# Designing a minibinder against NleG8

A proline in a surface loop of NleG8, a type III secretion effector from Enterobacteriaceae, offers a binder both a nonpolar ring and a backbone carbonyl. The starting design, a 67-residue minibinder, meets this loop and its surroundings with its second and third helices.

Target sequence: MEEQLDRLFPSRVSAGVQGVLGKIDACLFATEPTGFQIPGVHLTCPITLNIPERGVFARTSLQSDVRCLYDSTALKELVSRRLPHPISREAITAAHIVPKEQCHFDPEKGAFIHSASQ

Starting binder: SSEYLRKGKETLKEARELLEKGESEGARRKYSRAMKLFFKALREEELSPEEIESVYDSMSEINREAQ

The two are predicted to dock like this:
């Protein structure tokens, strides 16, 4: 089973589970939809398709500047199981996890992107 | 042992039928339920690698279709 999973998802072997879980814990927050002042569709977790109660911003792919708001419990479960992101198929790493202070909603792109306002 | 996986696929079919009828809000709720069921299958069922790959394919399709 584990060997077949490693063949199915080759990047699985390189995941640093504890470090990623720690960063999720450090970056998660209680989601307050009205505080964002944007349509709720942009606060919907790509995994659960719901607005999370406790969200964390993450990049779906390291090849994109786009950040999505993820349900922290769902993301941690994938990381704990060393399962890849269901959309990008990338191993979920600390580089995927982004503090909310580094995220800015760009209405032209219709997405959260990197914010310079640290 | 494959109950959540089976229900997830059934719910996904229902979502697609609703979407084809133009019932977008109902379809979205069914897509969300299907996603939840697939996630439960990954968590709680002992899926074969082939079943896990099928779940991942389905989750990708849902993400594309439910936007």
């Amino acid at each position: 089973m584990e060997e077949q999973l490693d063949r199915l998802f080759p990047s699985r072997v390189s995941a640093g589970v504890q470090g990623v879980l720690g960063k999720i814990d450090a970056c998660l927050f209680a989601t307050e939809p009205t505080g964002f002042q944007i349509p709720g569709v942009h606060l919907t977790c790509p995994i659960t398709l719901n607005i999370p109660e406790r969200g964390v911003f993450a990049r779906t792919s390291l090849q994109s500047d786009v950040r999505c708001l993820y349900d922290s419990t769902a993301l941690k479960e994938l990381v704990s199981r060393r399962l890849p992101h269901p959309i990008s198929r990338e191993a979920i790493t600390a580089a995927h996890i982004v503090p909310k202070e580094q995220c800015h909603f760009d209405p032209e792109k219709g997405a959260f992107i990197h914010s310079a306002s640290q | 042992s494959s109950e959540y996986l089976r229900k997830g696929k059934e719910t996904l079919k229902e979502a697609r039928e609703l979407l084809e009828k133009g019932e977008s809000e109902g379809a979205r709720r069914k897509y969300s339920r299907a996603m939840k069921l697939f996630f439960k299958a990954l968590r709680e069922e002992e899926l074969s690698p082939e079943e896990i790959e099928s779940v991942y394919d389905s989750m990708s399709e849902i993400n594309r279709e439910a936007q």

Every structure and outcome here comes from computational prediction, with nothing measured in an assay. Each round makes replacements in the parent sequence, the best binder design so far.

## The proline loop and the neighboring target helix

Round 1 changes S to M at position 48 and Y to E at position 56, and predicted binding is far weaker. The binder's Y56 lies against target F9, P84, P86 and R89 and hydrogen-bonds to the P84 backbone, while its S48 only grazes target M1. The variant cannot be placed reliably, plausibly because a charge replaces a ring on a largely nonpolar surface.

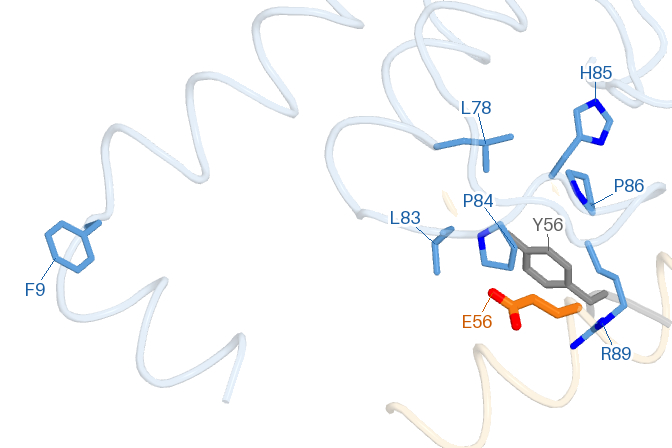
Y to E at position 56 near target F9, P84 and P86, with the old side chain gray, the new one orange and target residues blue. In every panel, a dashed line is a polar contact in that particular model; the discussion ignores those that don't recur across predictions.

Round 2 tries R to F at position 43 and Y to F at position 56, leaving predicted binding about level. The binder's F43 keeps the contact with target E77 and adds L78, R81 and L83. Its F56 retains the ring contacts but lacks the hydroxyl for hydrogen bonding, and its L42 loses a backbone bond to target R81. Gains and losses may cancel, and the parent sequence stays.

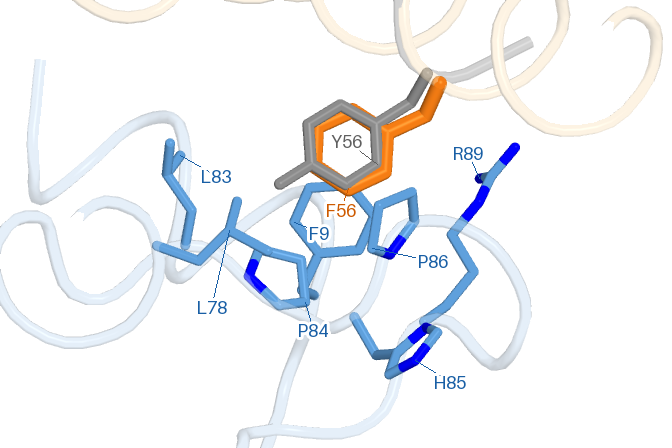
Y to F at position 56, beside target F9, P84, P86 and R89.

In round 3, S to A at position 32 and L to F at position 42 bring a predicted gain. Binder position 32 gives up hydrogen bonds to target T48 and N50. The binder's F42 keeps the backbone bond to target R81 and also reaches L83, so added nonpolar contact may outweigh the polar loss. Both replacements carry forward.

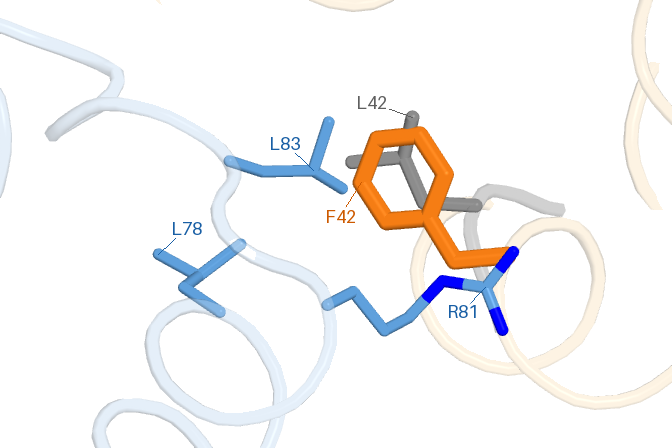
L to F at position 42, with target L78, R81 and L83.

## Along the binder's third helix

Round 4 changes I to K at position 62 and A to S at position 66, giving a large predicted loss. Both original residues skim target L49; lysine still does, while serine has no stable partner. The binder's S60 switches its hydrogen bond from the target's P86 backbone to R89. Polar groups may suit the leucine's surroundings poorly.

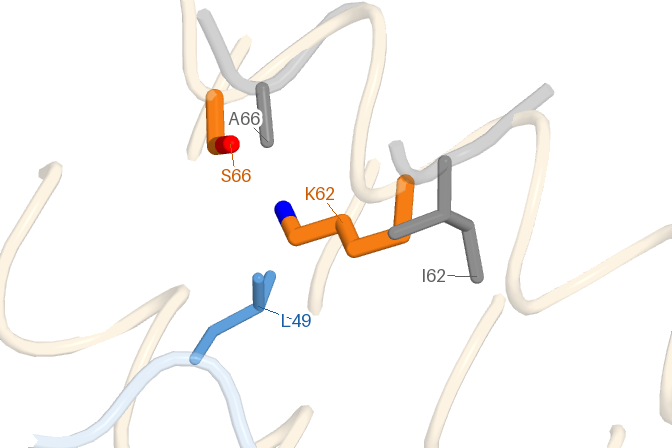
I to K at position 62 and A to S at position 66, near target L49.

With E to F at position 53 and Y to F at position 56, round 5 is expected to give a much weaker binder. The parent's E53 rests on target L8, and the variant has no dependable docking arrangement. Since binder F56 is tolerated in round 2, suspicion falls on the bulky ring at 53, though it is not tested alone.

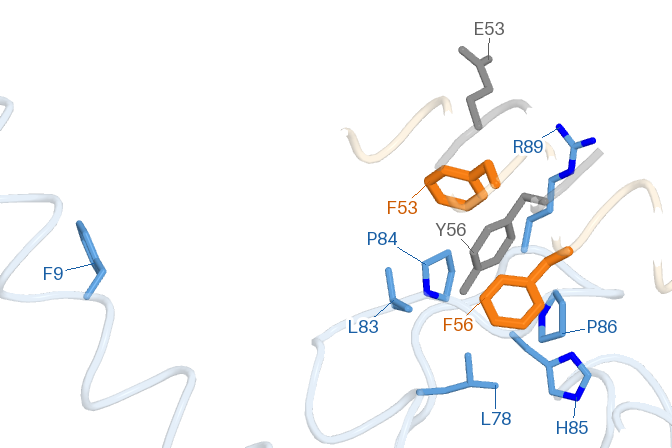
Y to F at position 56 and E to F at position 53, with target F9, P86 and R89.

Round 6 pairs K to R at position 36 with D to V at position 57 and underperforms badly in silico. Either residue at 36 only brushes target N50. Valine loses the aspartate's salt bridge to target R89, which binder E53 takes up while leaving target L8. Contacts with target Q4 and F9 also vanish, so the cost may lie in this wider shift.

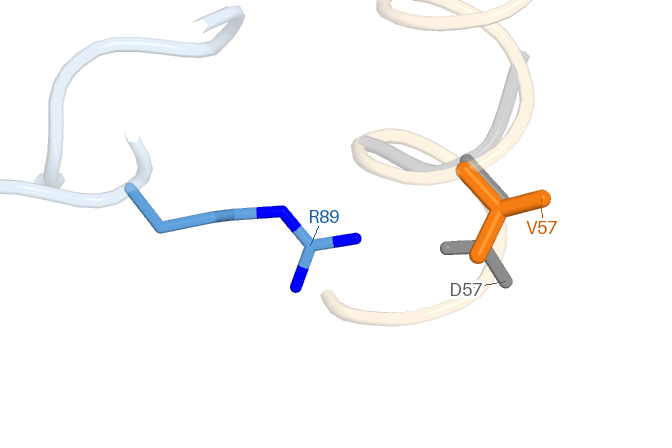
D to V at position 57, beside target R89.

Round 7 makes M to A at position 35 and S to A at position 60, and predicted binding is weaker. Binder position 35 trades contact with target I47 for L49, while alanine at 60 cannot make the serine's hydrogen bond to the target's P86 backbone. Either loss could matter.

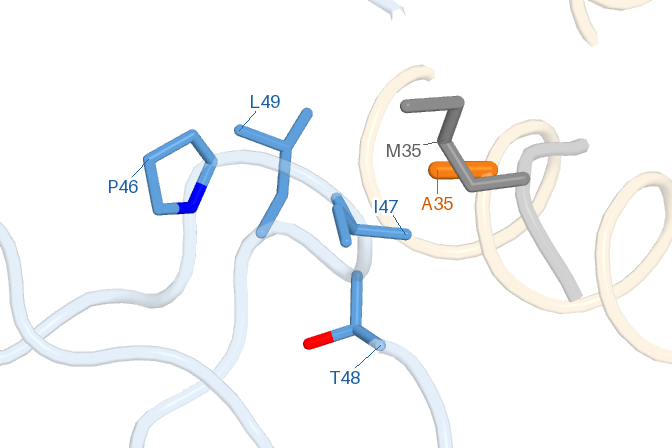
M to A at position 35, with target P46, I47, T48 and L49.

Round 8 introduces I to E at position 52 and Y to E at position 56, for a large predicted loss. The parent's I52 touches target L5 and F9, next to the patch under binder Y56. No convincing complex emerges, suggesting again that this nonpolar surface resists burying carboxylates.

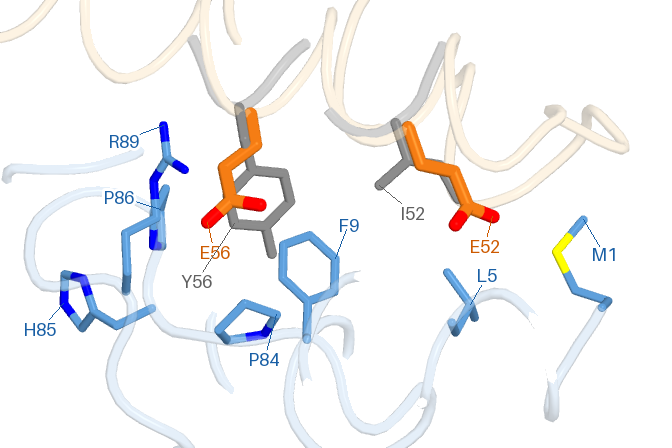
Y to E at position 56 and I to E at position 52, overlaid on the earlier pose near target L5, F9 and P86.

In round 9, the variant with K to R at position 13 and D to L at position 57 outperforms the parent sequence in silico and succeeds it. Neither new residue holds a target contact, and the salt bridge to target R89 disappears. Elsewhere, binder M35 gains target T48, and binder F42 settles against target E77 and R81. The bridge appears dispensable, but local contacts do not explain why this pair fares so differently from round 6.

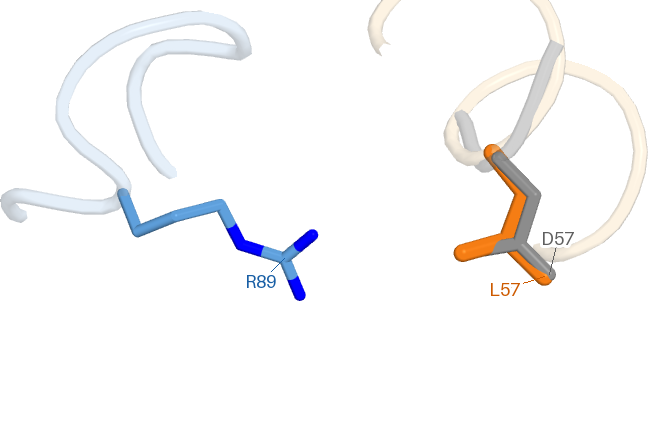
D to L at position 57 near target R89, with the old binder overlaid on the new pose.

## The binder's second helix and the target loop around I47

Round 10 changes E to R at position 25 and F to L at position 39, and predicted binding is much weaker. Binder E25 has no regular target partner, whereas binder F39 spans target I47, A74, E77 and L78. The variant's placement is uncertain, perhaps because leucine cannot fill the ring's space.

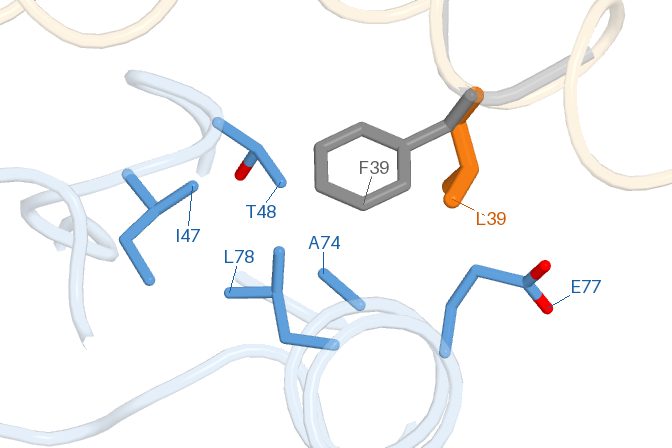
F to L at position 39, overlaid on the earlier pose among target I47, A74, E77 and L78.

Round 11 combines M to Q at position 35 with F to Y at position 42, producing a steep predicted loss. In the parent, M35 meets target I47 and T48, and binder F42 meets target E77, R81 and L83. Both replacements add polarity at packed positions, which may be why no reliable complex results.

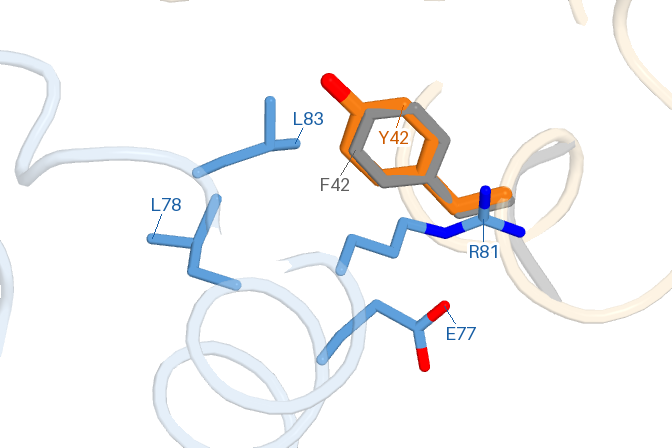
F to Y at position 42, overlaid on the earlier pose beside target E77, R81 and L83.

With M to A at position 35 and N to H at position 63, the round 12 design is expected to be a stronger binder. Alanine keeps target T48 but releases I47. Histidine exchanges the asparagine's hydrogen bonds to the target backbone for packing against P46, retaining I87, and binder P49 gains target M1, Q4 and L5. Since the same alanine accompanies a loss in round 7, histidine is the likelier contributor. Both are kept.

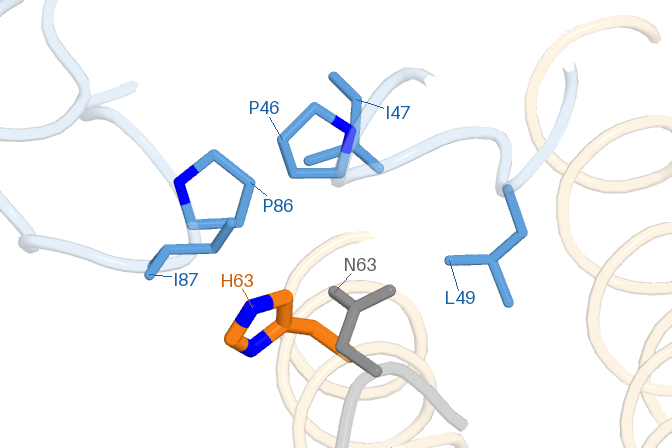
N to H at position 63, with target P46, I47 and I87.

## Around target R89 and P86

Round 13 makes K to E at position 7 and L to D at position 57, and predicted binding is far weaker. Binder position 7 has no lasting target contact either way. Aspartate restores the salt bridge to target R89, but binder F39 loses target T48, and binder F42 loses its packing against target R81 and L83. The bridge may come at the expense of fit elsewhere.

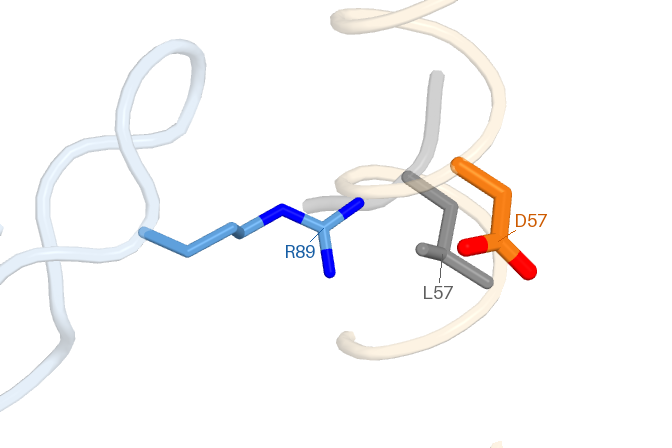
L to D at position 57, beside target R89.

In round 14, F to L at position 42 and Y to F at position 56 yield a predicted gain, and both enter the parent sequence. Each position lets go of target L83, and binder F56 forgoes hydrogen bonds to the target's P84 and H85 backbone while keeping the other ring contacts. Binder F39 gains target L78. The ring at 56 seems to matter more than its hydroxyl.

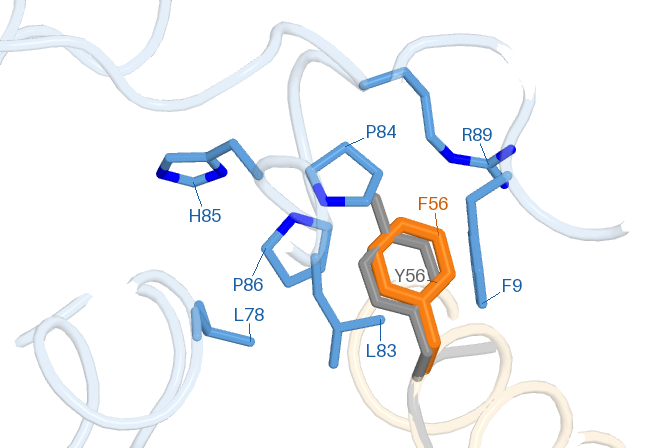
Y to F at position 56, among target F9, P84, H85 and P86.

Round 15 tests F to Y at position 56 with S to G at position 60 and strongly underperforms in silico. Tyrosine regains its bond to the target's P84 backbone, but glycine loses the one to P86, and the binder's second helix sheds contacts with target T48 and E77. Glycine may also destabilize the third helix.

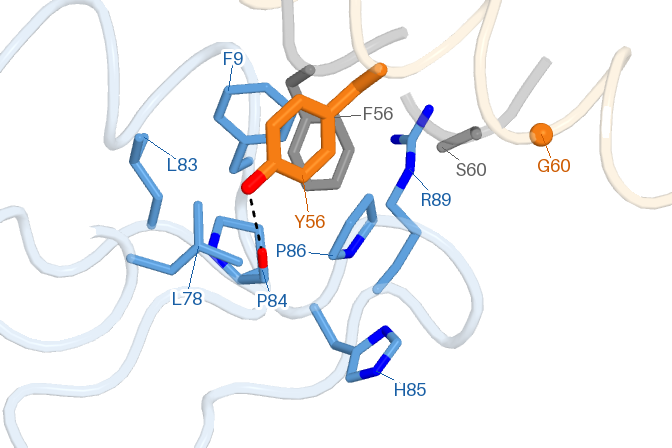
F to Y at position 56 and S to G at position 60, near target P84 and P86.

## Facing the target's helices

Round 16 changes F to Y at position 39 and E to K at position 45, for a large predicted loss. Binder F39 nestles among target I47, T48, A74, E77 and L78, while binder E45 just reaches target R81. The variant finds no trustworthy fit; a buried hydroxyl or repulsion between lysine and arginine could be responsible.

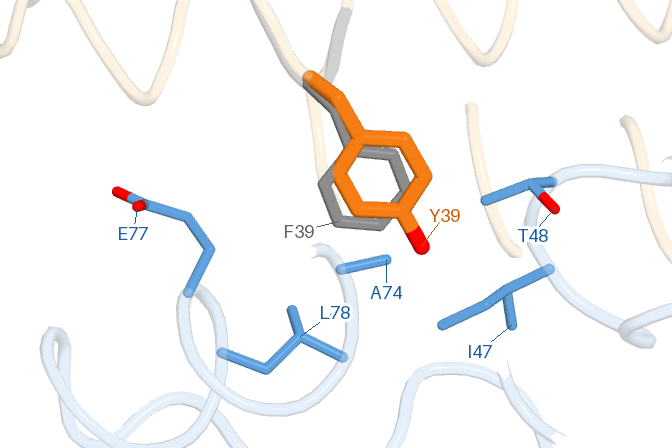
F to Y at position 39, overlaid on the earlier pose among target I47, A74 and L78.

Round 17, with E to G at position 50 and M to R at position 59, is expected to give a far weaker binder. The parent's E50 hydrogen-bonds to target Q4, and its M59 leans on target P86. The variant's position is unresolved. Glycine removes the bonding side chain, and charged arginine may be a poor partner for proline.

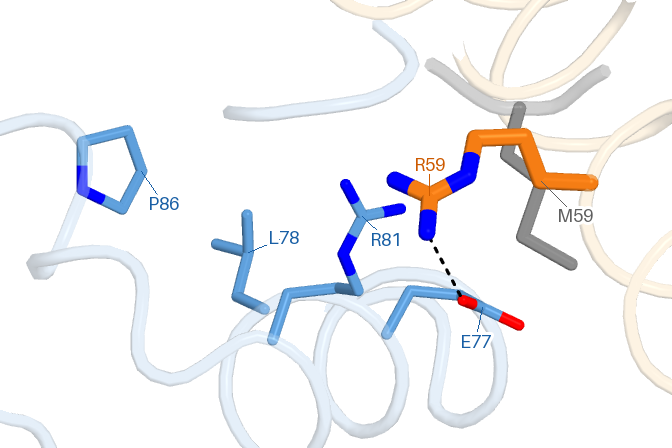
M to R at position 59, with target E77, L78, R81 and P86.

## What this target wants

The best design comes from round 14, and its predicted binding is far stronger than the starting design's, with a confidently modelled interface. It carries R13, A32, A35, F56, L57 and H63, with position 42 back at leucine.

Final binder: SSEYLRKGKETLREARELLEKGESEGARRKYARAAKLFFKALREEELSPEEIESVFLSMSEIHREAQ

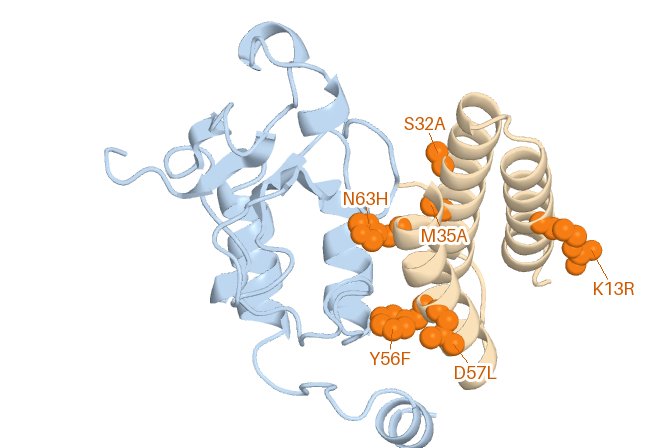
The final complex, with the target pale blue, the binder pale orange and side chains that differ from the start as orange spheres.

The predictions favor two aromatic anchors on the binder: phenylalanine at 39, between target I47 and the helix bearing L78, and phenylalanine or tyrosine at 56, against target F9 and P86. Around them, they favor leucine or phenylalanine at binder position 42, nonpolar side chains at 52, 59 and 62, serine at 60 to bond with the target's P86 backbone, and histidine at 63 beside target I87, paired with alanine at 35.

They disfavor charges at the binder's nonpolar contacts, a smaller or hydroxylated residue at 39, a ring at 53 and glycine in the third helix. A salt bridge to target R89 appears unnecessary. Because the replacements come in pairs, each single-position preference remains an inference.